User: The target is a flavodoxin family protein from Nitrososphaerota: MDLLVAFKNDAAGHNMAKHISQNMEKDGDMYRGKNFDLIEIDTPAISADWLDEQYDYDGFVFLSKTCS

The starting binder is a nanobody: QVQLVESGGGSVQAGGSLRLSCAASGNISSFRRVGWFRQGPGKEREGVASIKISDGRTYYTDSVKGRFTISQDNAKNTIYLQMNSLKPEDTAMYFCAGRDRAGPQLGDVEYFAYWGRGTQVTVSS

Predicted complex (target, then binder):
Amino acid sequence: MDLLVAFKNDAAGHNMAKHISQNMEKDGDMYRGKNFDLIEIDTPAISADWLDEQYDYDGFVFLSKTCS
Amino acid sequence: QVQLVESGGGSVQAGGSLRLSCAASGNISSFRRVGWFRQGPGKEREGVASIKISDGRTYYTDSVKGRFTISQDNAKNTIYLQMNSLKPEDTAMYFCAGRDRAGPQLGDVEYFAYWGRGTQVTVSS
Repeated sequence: MDLLVAFKNDAAGHNMAKHISQNMEKDGDMYRGKNFDLIEIDTPAISADWLDEQYDYDGFVFLSKTCS
Repeated sequence: QVQLVESGGGSVQAGGSLRLSCAASGNISSFRRVGWFRQGPGKEREGVASIKISDGRTYYTDSVKGRFTISQDNAKNTIYLQMNSLKPEDTAMYFCAGRDRAGPQLGDVEYFAYWGRGTQVTVSS
């Protein structure tokens, strides 16, 4: 099962992503991990449907609470 | 190790059609996604279309939507690109490429690790 973890480009997202990405390899605009991949999302409206439209993964996880 | 071999390229008049084939030497199901890329004279190689091998879900770049169709056969060892309503701008070397891991629905060349040698498509006006 391949998971894409998305973080929003804000202070909370950057803090979480900084710790998680320490041992990940960058591949294009993505960070590759053993159990999941990580991507920074700079789009104001982010949803699982939007991510599924752009990315081929089995599941999606958001690192920070989004502004509704 | 799976090898990819393209065929079906050729010359055609504008408005015409061609069908490209990408045959895998091994089990194509070892790929998560197979795509077609193209490189015109003096241009960078760009993504055209891709298909998820497990379920057949497709993705197309905007310039080919409605004209090109990517598909796989029942044996799942061959991927096709049906190209309709061809334009001179579609003239390029077409490459089949595969990847065995997750990523963008299509993305840049760097996301694909397995490549064929290409087949030439020439569209005259």

Where do they meet?

Advisor: The modelled site is acidic, spanning target D52 to D58 and strand residues including D2, D27, M30 and R32. Numbering runs sequentially along each chain, without an antibody scheme, and both chains have an R32. All structures and effects on binding are predictions rather than measurements, so they may be mistaken.

User: What happens if the binder changes R to L at position 32 and R to F at position 57?

Advisor: Binder R32, in CDR1, forms salt bridges with target D2, D56 and D58, while R57, in CDR2, pairs with target D52. The variant is predicted to be deleterious. No reliable binding arrangement emerges, plausibly because hydrophobic side chains cannot replace those charge pairs.

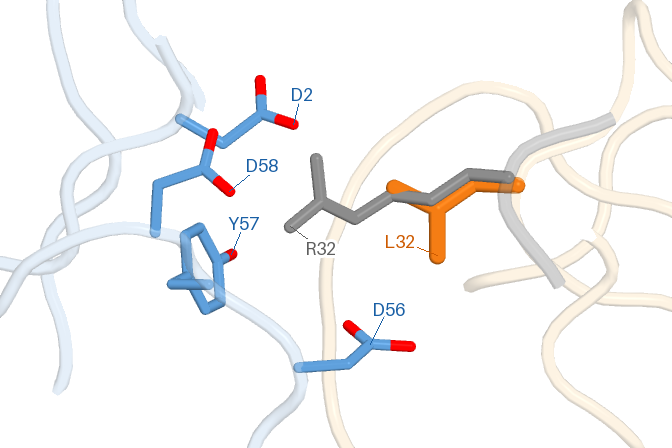
R to L at position 32 near target D2, D56 and D58, with the old side chain gray, the new one orange and target residues blue. Dashes in these pictures mark polar contacts in a single prediction; only those that persist from model to model count as bonds in the text.

User: What about G to M at position 103 and P to K at position 104?

Advisor: In CDR3, G103 hydrogen-bonds backbone to backbone with target D56, and P104 rests against target Y55. These mutations are expected to reduce affinity sharply. The binder's placement becomes uncertain; glycine and proline may give the loop a shape it needs.

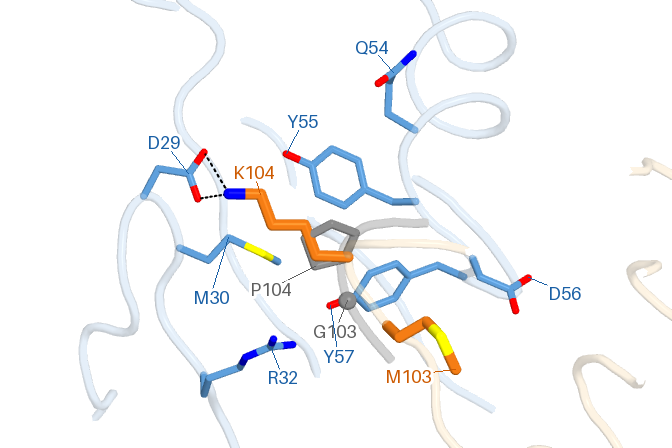
G to M at position 103 and P to K at position 104, near target Y55 and D56.

User: And G to W at position 103 with Y to S at position 111?

Advisor: Binder G103 lies along target D56. Y111, also in CDR3, touches target D27 and M30 and hydrogen-bonds to the backbone of D27 and D29. The pair is predicted to be damaging. Without a dependable structure, crowding at 103 and lost aromatic packing at 111 both remain possible causes.

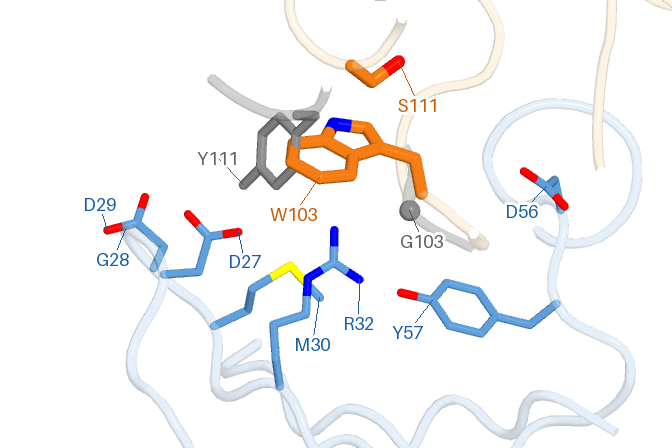
G to W at position 103 and Y to S at position 111, near target D27, M30 and D56.

User: How do P to L at position 104 and Q to Y at position 105 fare?

Advisor: Binder P104 contacts target Y55. Its neighbour Q105 lies across target Q54 to D56, hydrogen-bonding to the backbone of D52, Q54 and Y55. The modelled interface deteriorates greatly. The new contacts are unclear, but losing proline's rigidity or adding a bulky ring could disturb the fit.

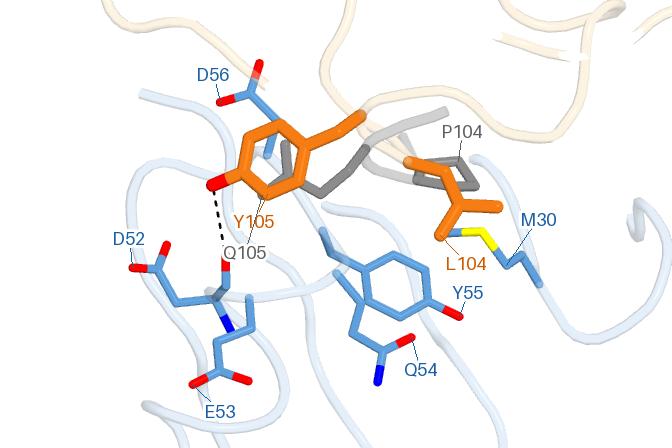
P to L at position 104 and Q to Y at position 105, near target Q54 and Y55.

User: Suppose Q to Y at position 105 comes with G to E at position 103.

Advisor: Both original residues grip the target backbone, at Q54 and D56 respectively. This combination is predicted to be strongly deleterious. It yields no trustworthy complex, and one possible reason is that glutamate brings negative charge to an acidic surface.

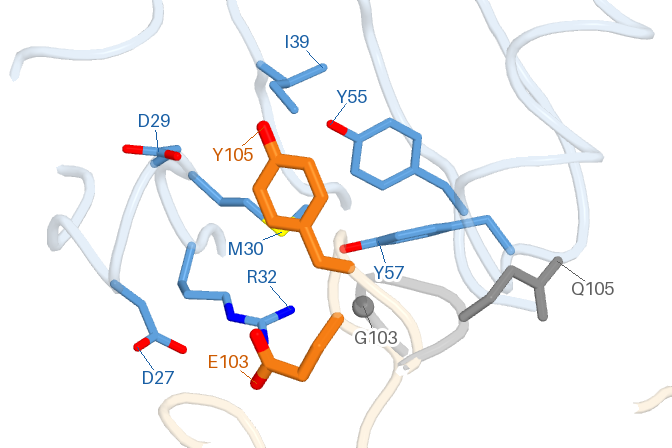
Q to Y at position 105 and G to E at position 103, overlaid on the parent's pose near target M30, Y55 and Y57.

User: What of A to G at position 102 and Y to W at position 111?

Advisor: Binder A102 sits against target D2 and Y57, its backbone bonding to target R32, while binder Y111 covers target D27 and M30. The variant is expected to enhance affinity and becomes the parent sequence.

Binder W111 hydrogen-bonds to target D27 and lies against target M30 and R32, whereas G102 only grazes the surface. Binder R101 and G103 gain hydrogen bonds to target G33 and Y57 respectively. The larger ring may cover its patch better, and glycine may let the loop settle, but their contributions cannot be separated.

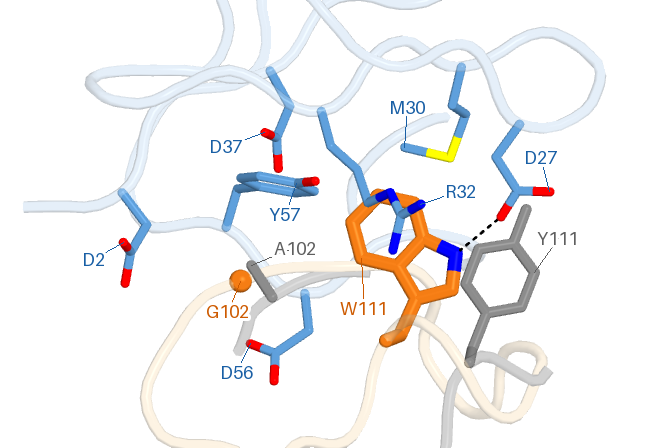
A to G at position 102 and Y to W at position 111, near target D2, D27, M30 and R32.

User: What follows from G to D at position 102 and G to S at position 103?

Advisor: Binder G102 skims target D2, D37, D56 and Y57, and the G103 backbone bonds to the latter two. The change is predicted to be severely damaging. No clear docking results; the nearby acids may repel aspartate, or the loop may need glycine's flexibility.

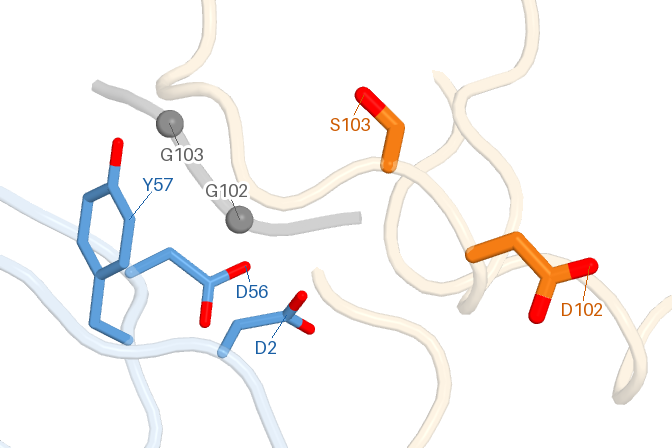
G to D at position 102 and G to S at position 103, overlaid on the parent's pose near target D2, D56 and Y57.

User: How about Q to L at position 105 and L to K at position 106?

Advisor: Binder Q105 bonds to the backbone of target D52, Q54 and Y55, while L106 has no lasting contact. The modelled interface improves, making this the parent sequence.

Binder L105 gives up the side-chain hydrogen bonds but keeps the backbone bond to target Q54 and the packing along Q54 to D56. K106 just brushes target Q54. Leucine may suffice for packing while lysine complements the site's overall charge.

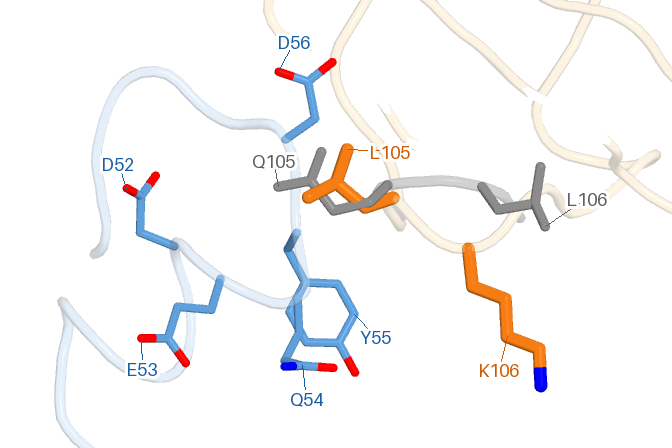
Q to L at position 105 and L to K at position 106, beside target D52 to D56.

User: And R to E at position 33 with G to R at position 103?

Advisor: R33, in CDR1, forms a salt bridge with target D56, and binder G103 bonds to target D56 and Y57. The mutations are expected to reduce affinity greatly. E33 loses contact, R103 loses the bond to target Y57, and binder R32 parts from target D2, although binder R101 picks it up. Charge reversal near target D56 and bulk at 103 could both contribute.

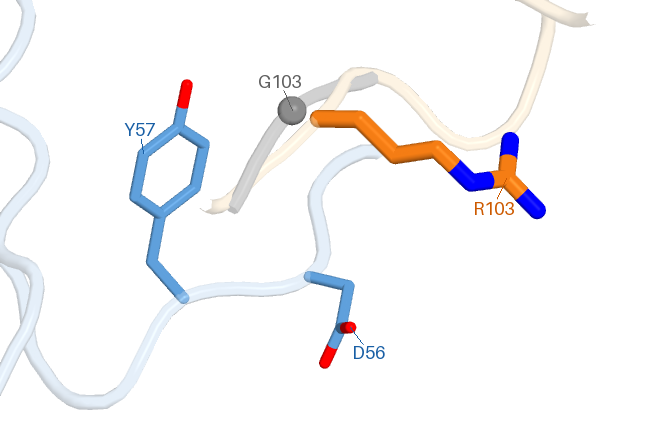
G to R at position 103, beside target D56 and Y57.

User: What do R to P at position 32 and R to Y at position 101 do?

Advisor: Binder R32 pairs with target D2, D56 and D58. Binder R101 pairs with target D37 and bonds to the backbone of target G33. Replacing both is predicted to be highly deleterious. The binder has no well-defined position, probably reflecting the loss of two charged anchors, and proline may also distort CDR1.

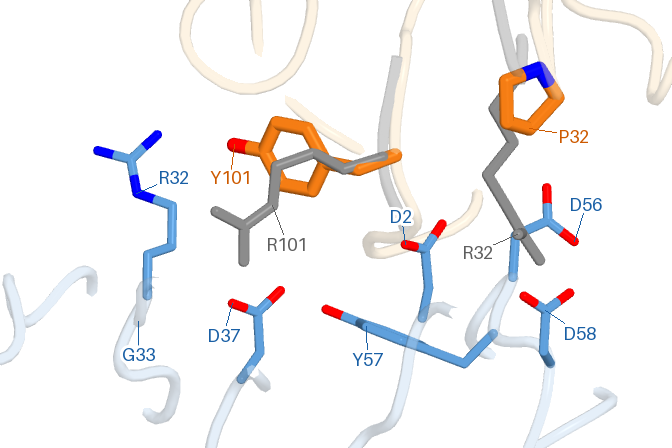
R to P at position 32 and R to Y at position 101, near target D2, D37, D56 and D58.

User: What about R to S at position 32 and R to K at position 99?

Advisor: Binder R32 spans target D2, D56 and D58, while R99, in CDR3, also pairs with target D56. Here the modelled interface deteriorates sharply. K99 keeps its salt bridge, but S32 scarcely reaches target D2 and D56. That points to position 32 as the likelier cause.

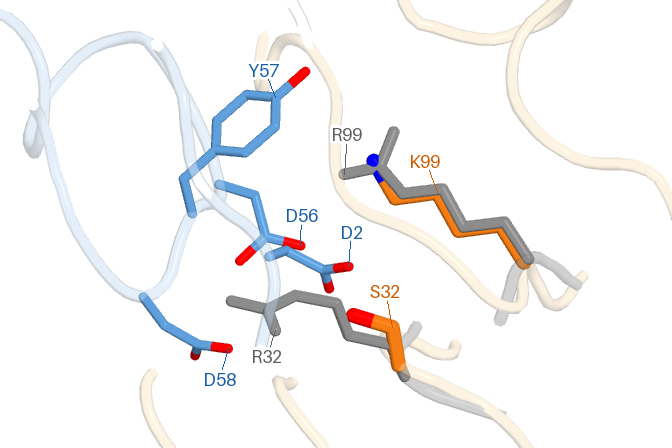
R to S at position 32 and R to K at position 99, near target D2, D56 and D58.

User: How do L to I at position 105 and D to S at position 108 compare?

Advisor: Binder L105 lies along target Q54 to D56, and binder D108 sits near the similarly charged target D27. The variant is expected to reduce affinity. S108 makes no stable contact, I105 no longer reaches target D56, and binder R32 loses its salt bridge there. Isoleucine's branching near the backbone may shift the fit enough to outweigh any relief of repulsion.

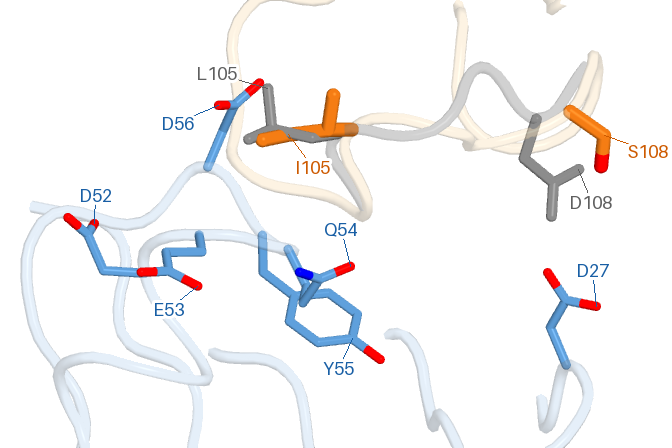
L to I at position 105 and D to S at position 108, near target D27 and Q54 to D56.

User: And G to K at position 103 with E to R at position 110?

Advisor: Binder G103 bonds to target D56 and Y57. E110, in CDR3, is close to the acidic target D27, and its backbone bonds to target R32. This pair is predicted to be very damaging. Despite the added positive charge, no convincing complex forms. Lysine may not fit at 103, and arginine could repel target R32.

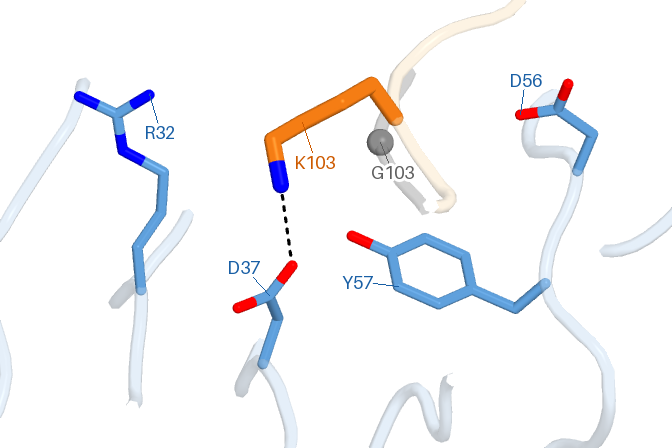
G to K at position 103, near target R32, D37, D56 and Y57.

User: What happens with R to K at position 57 and G to V at position 102?

Advisor: Binder R57 pairs with target D52, and binder G102 lightly contacts target D2 and Y57, among others. The result is predicted to be strongly deleterious. K57 preserves arginine's contacts, and V102 presses against target D2 and Y57. However, binder R99 loses its bridge to target D56, and binder R101 its bond to target G33, suggesting that valine displaces the loop.

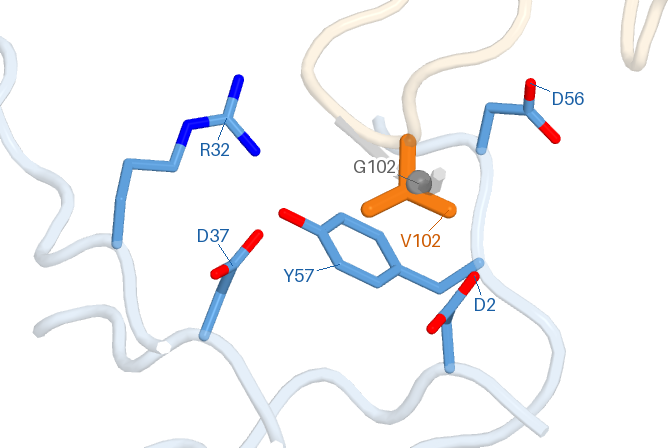
G to V at position 102, near target D2, R32 and Y57.

User: What of R to P at position 101 and W to F at position 111?

Advisor: Binder R101 engages target G33 and D37, while W111 bonds to target D27 and covers target M30, R32 and D37. A large reduction in affinity is expected. The geometry is unresolved, but proline cannot form the salt bridge and phenylalanine lacks tryptophan's hydrogen-bond donor, so either could matter.

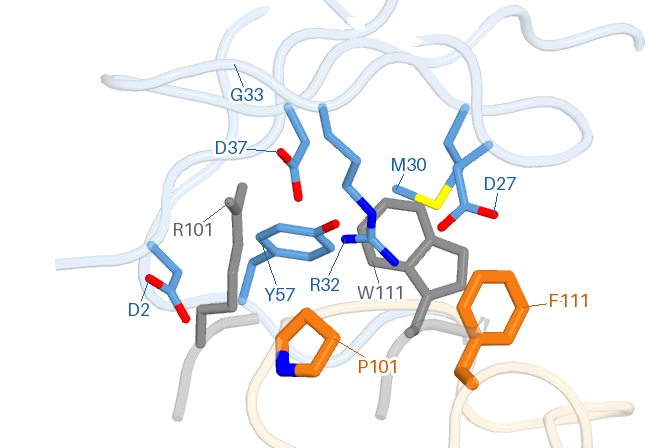
R to P at position 101 and W to F at position 111, near target D27, M30, G33 and D37.

User: How about R to G at position 57 and R to K at position 99?

Advisor: These arginines form salt bridges with target D52 and D56 respectively. The variant is predicted to be about neutral, and the parent sequence stays. Neither new residue holds a steady contact, so these two bridges appear dispensable, perhaps because other arginines still engage the acidic stretch.

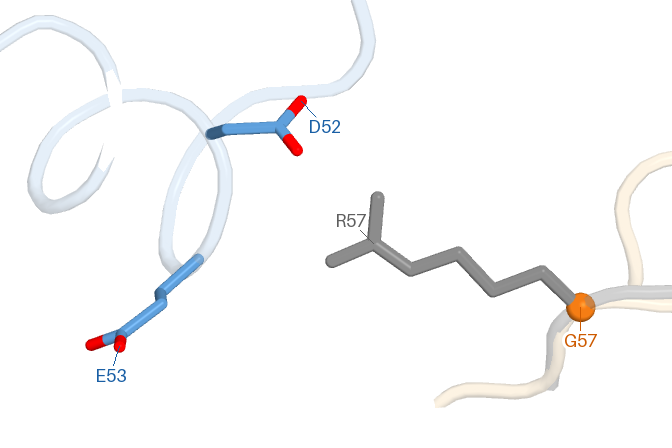
R to G at position 57, beside target D52 and E53.

User: And D to E at position 100 with E to S at position 110?

Advisor: Binder D100 has no persistent contact, while E110 sits near target D27 and bonds through its backbone to target R32. The mutations are predicted to be beneficial and join the parent sequence.

Binder S110 keeps that backbone bond and adds hydrogen bonds to target D27 and R32. E100 only grazes target D2, with which binder R101 gains a salt bridge. Trading repulsion for hydrogen bonds is a plausible explanation, though neither mutation is seen alone.

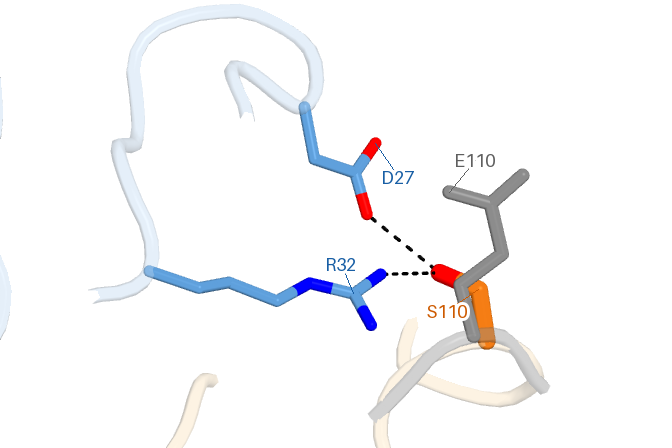
E to S at position 110, beside target D27 and R32.

User: Which design is best overall?

Advisor: The one carrying E100, G102, L105, K106, S110 and W111, all in CDR3. Its modelled interface is confident and greatly improved over the start. Its sequence is: QVQLVESGGGSVQAGGSLRLSCAASGNISSFRRVGWFRQGPGKEREGVASIKISDGRTYYTDSVKGRFTISQDNAKNTIYLQMNSLKPEDTAMYFCAGRERGGPLKGDVSWFAYWGRGTQVTVSS

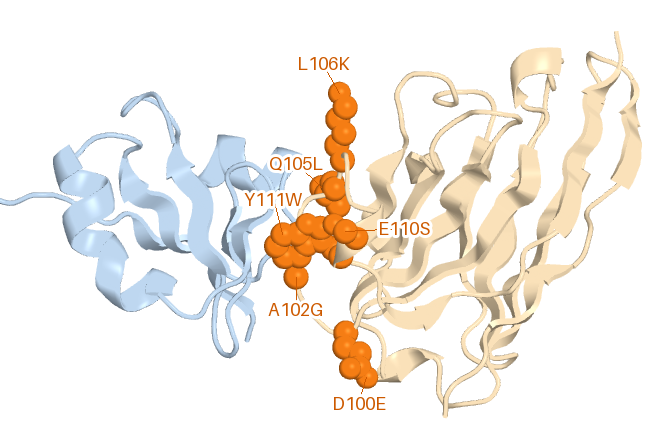
The final complex, with the target pale blue, the binder pale orange and side chains that differ from the start as orange spheres.

User: What does this target want from a binder?

Advisor: The predictions favor long, positive side chains facing the acids: binder R32 against target D2, D56 and D58, supported by R33 at target D56 and R101 at target D2 and D37. The bridges from binder positions 57 and 99 seem less important.

In CDR3, they favor glycines at 102 and 103, proline at 104 and leucine at 105, which lay the loop along target Q54 to Y57. A small polar serine at 110 and a large, hydrogen-bonding tryptophan at 111 suit the patch around target D27, M30 and R32.

They disfavor bulk at 102 or 103 even when positively charged, tyrosine or isoleucine at 105, acids directly facing target D56, and loss of binder R32. Because the mutations all come in pairs, these single-position preferences remain inferences.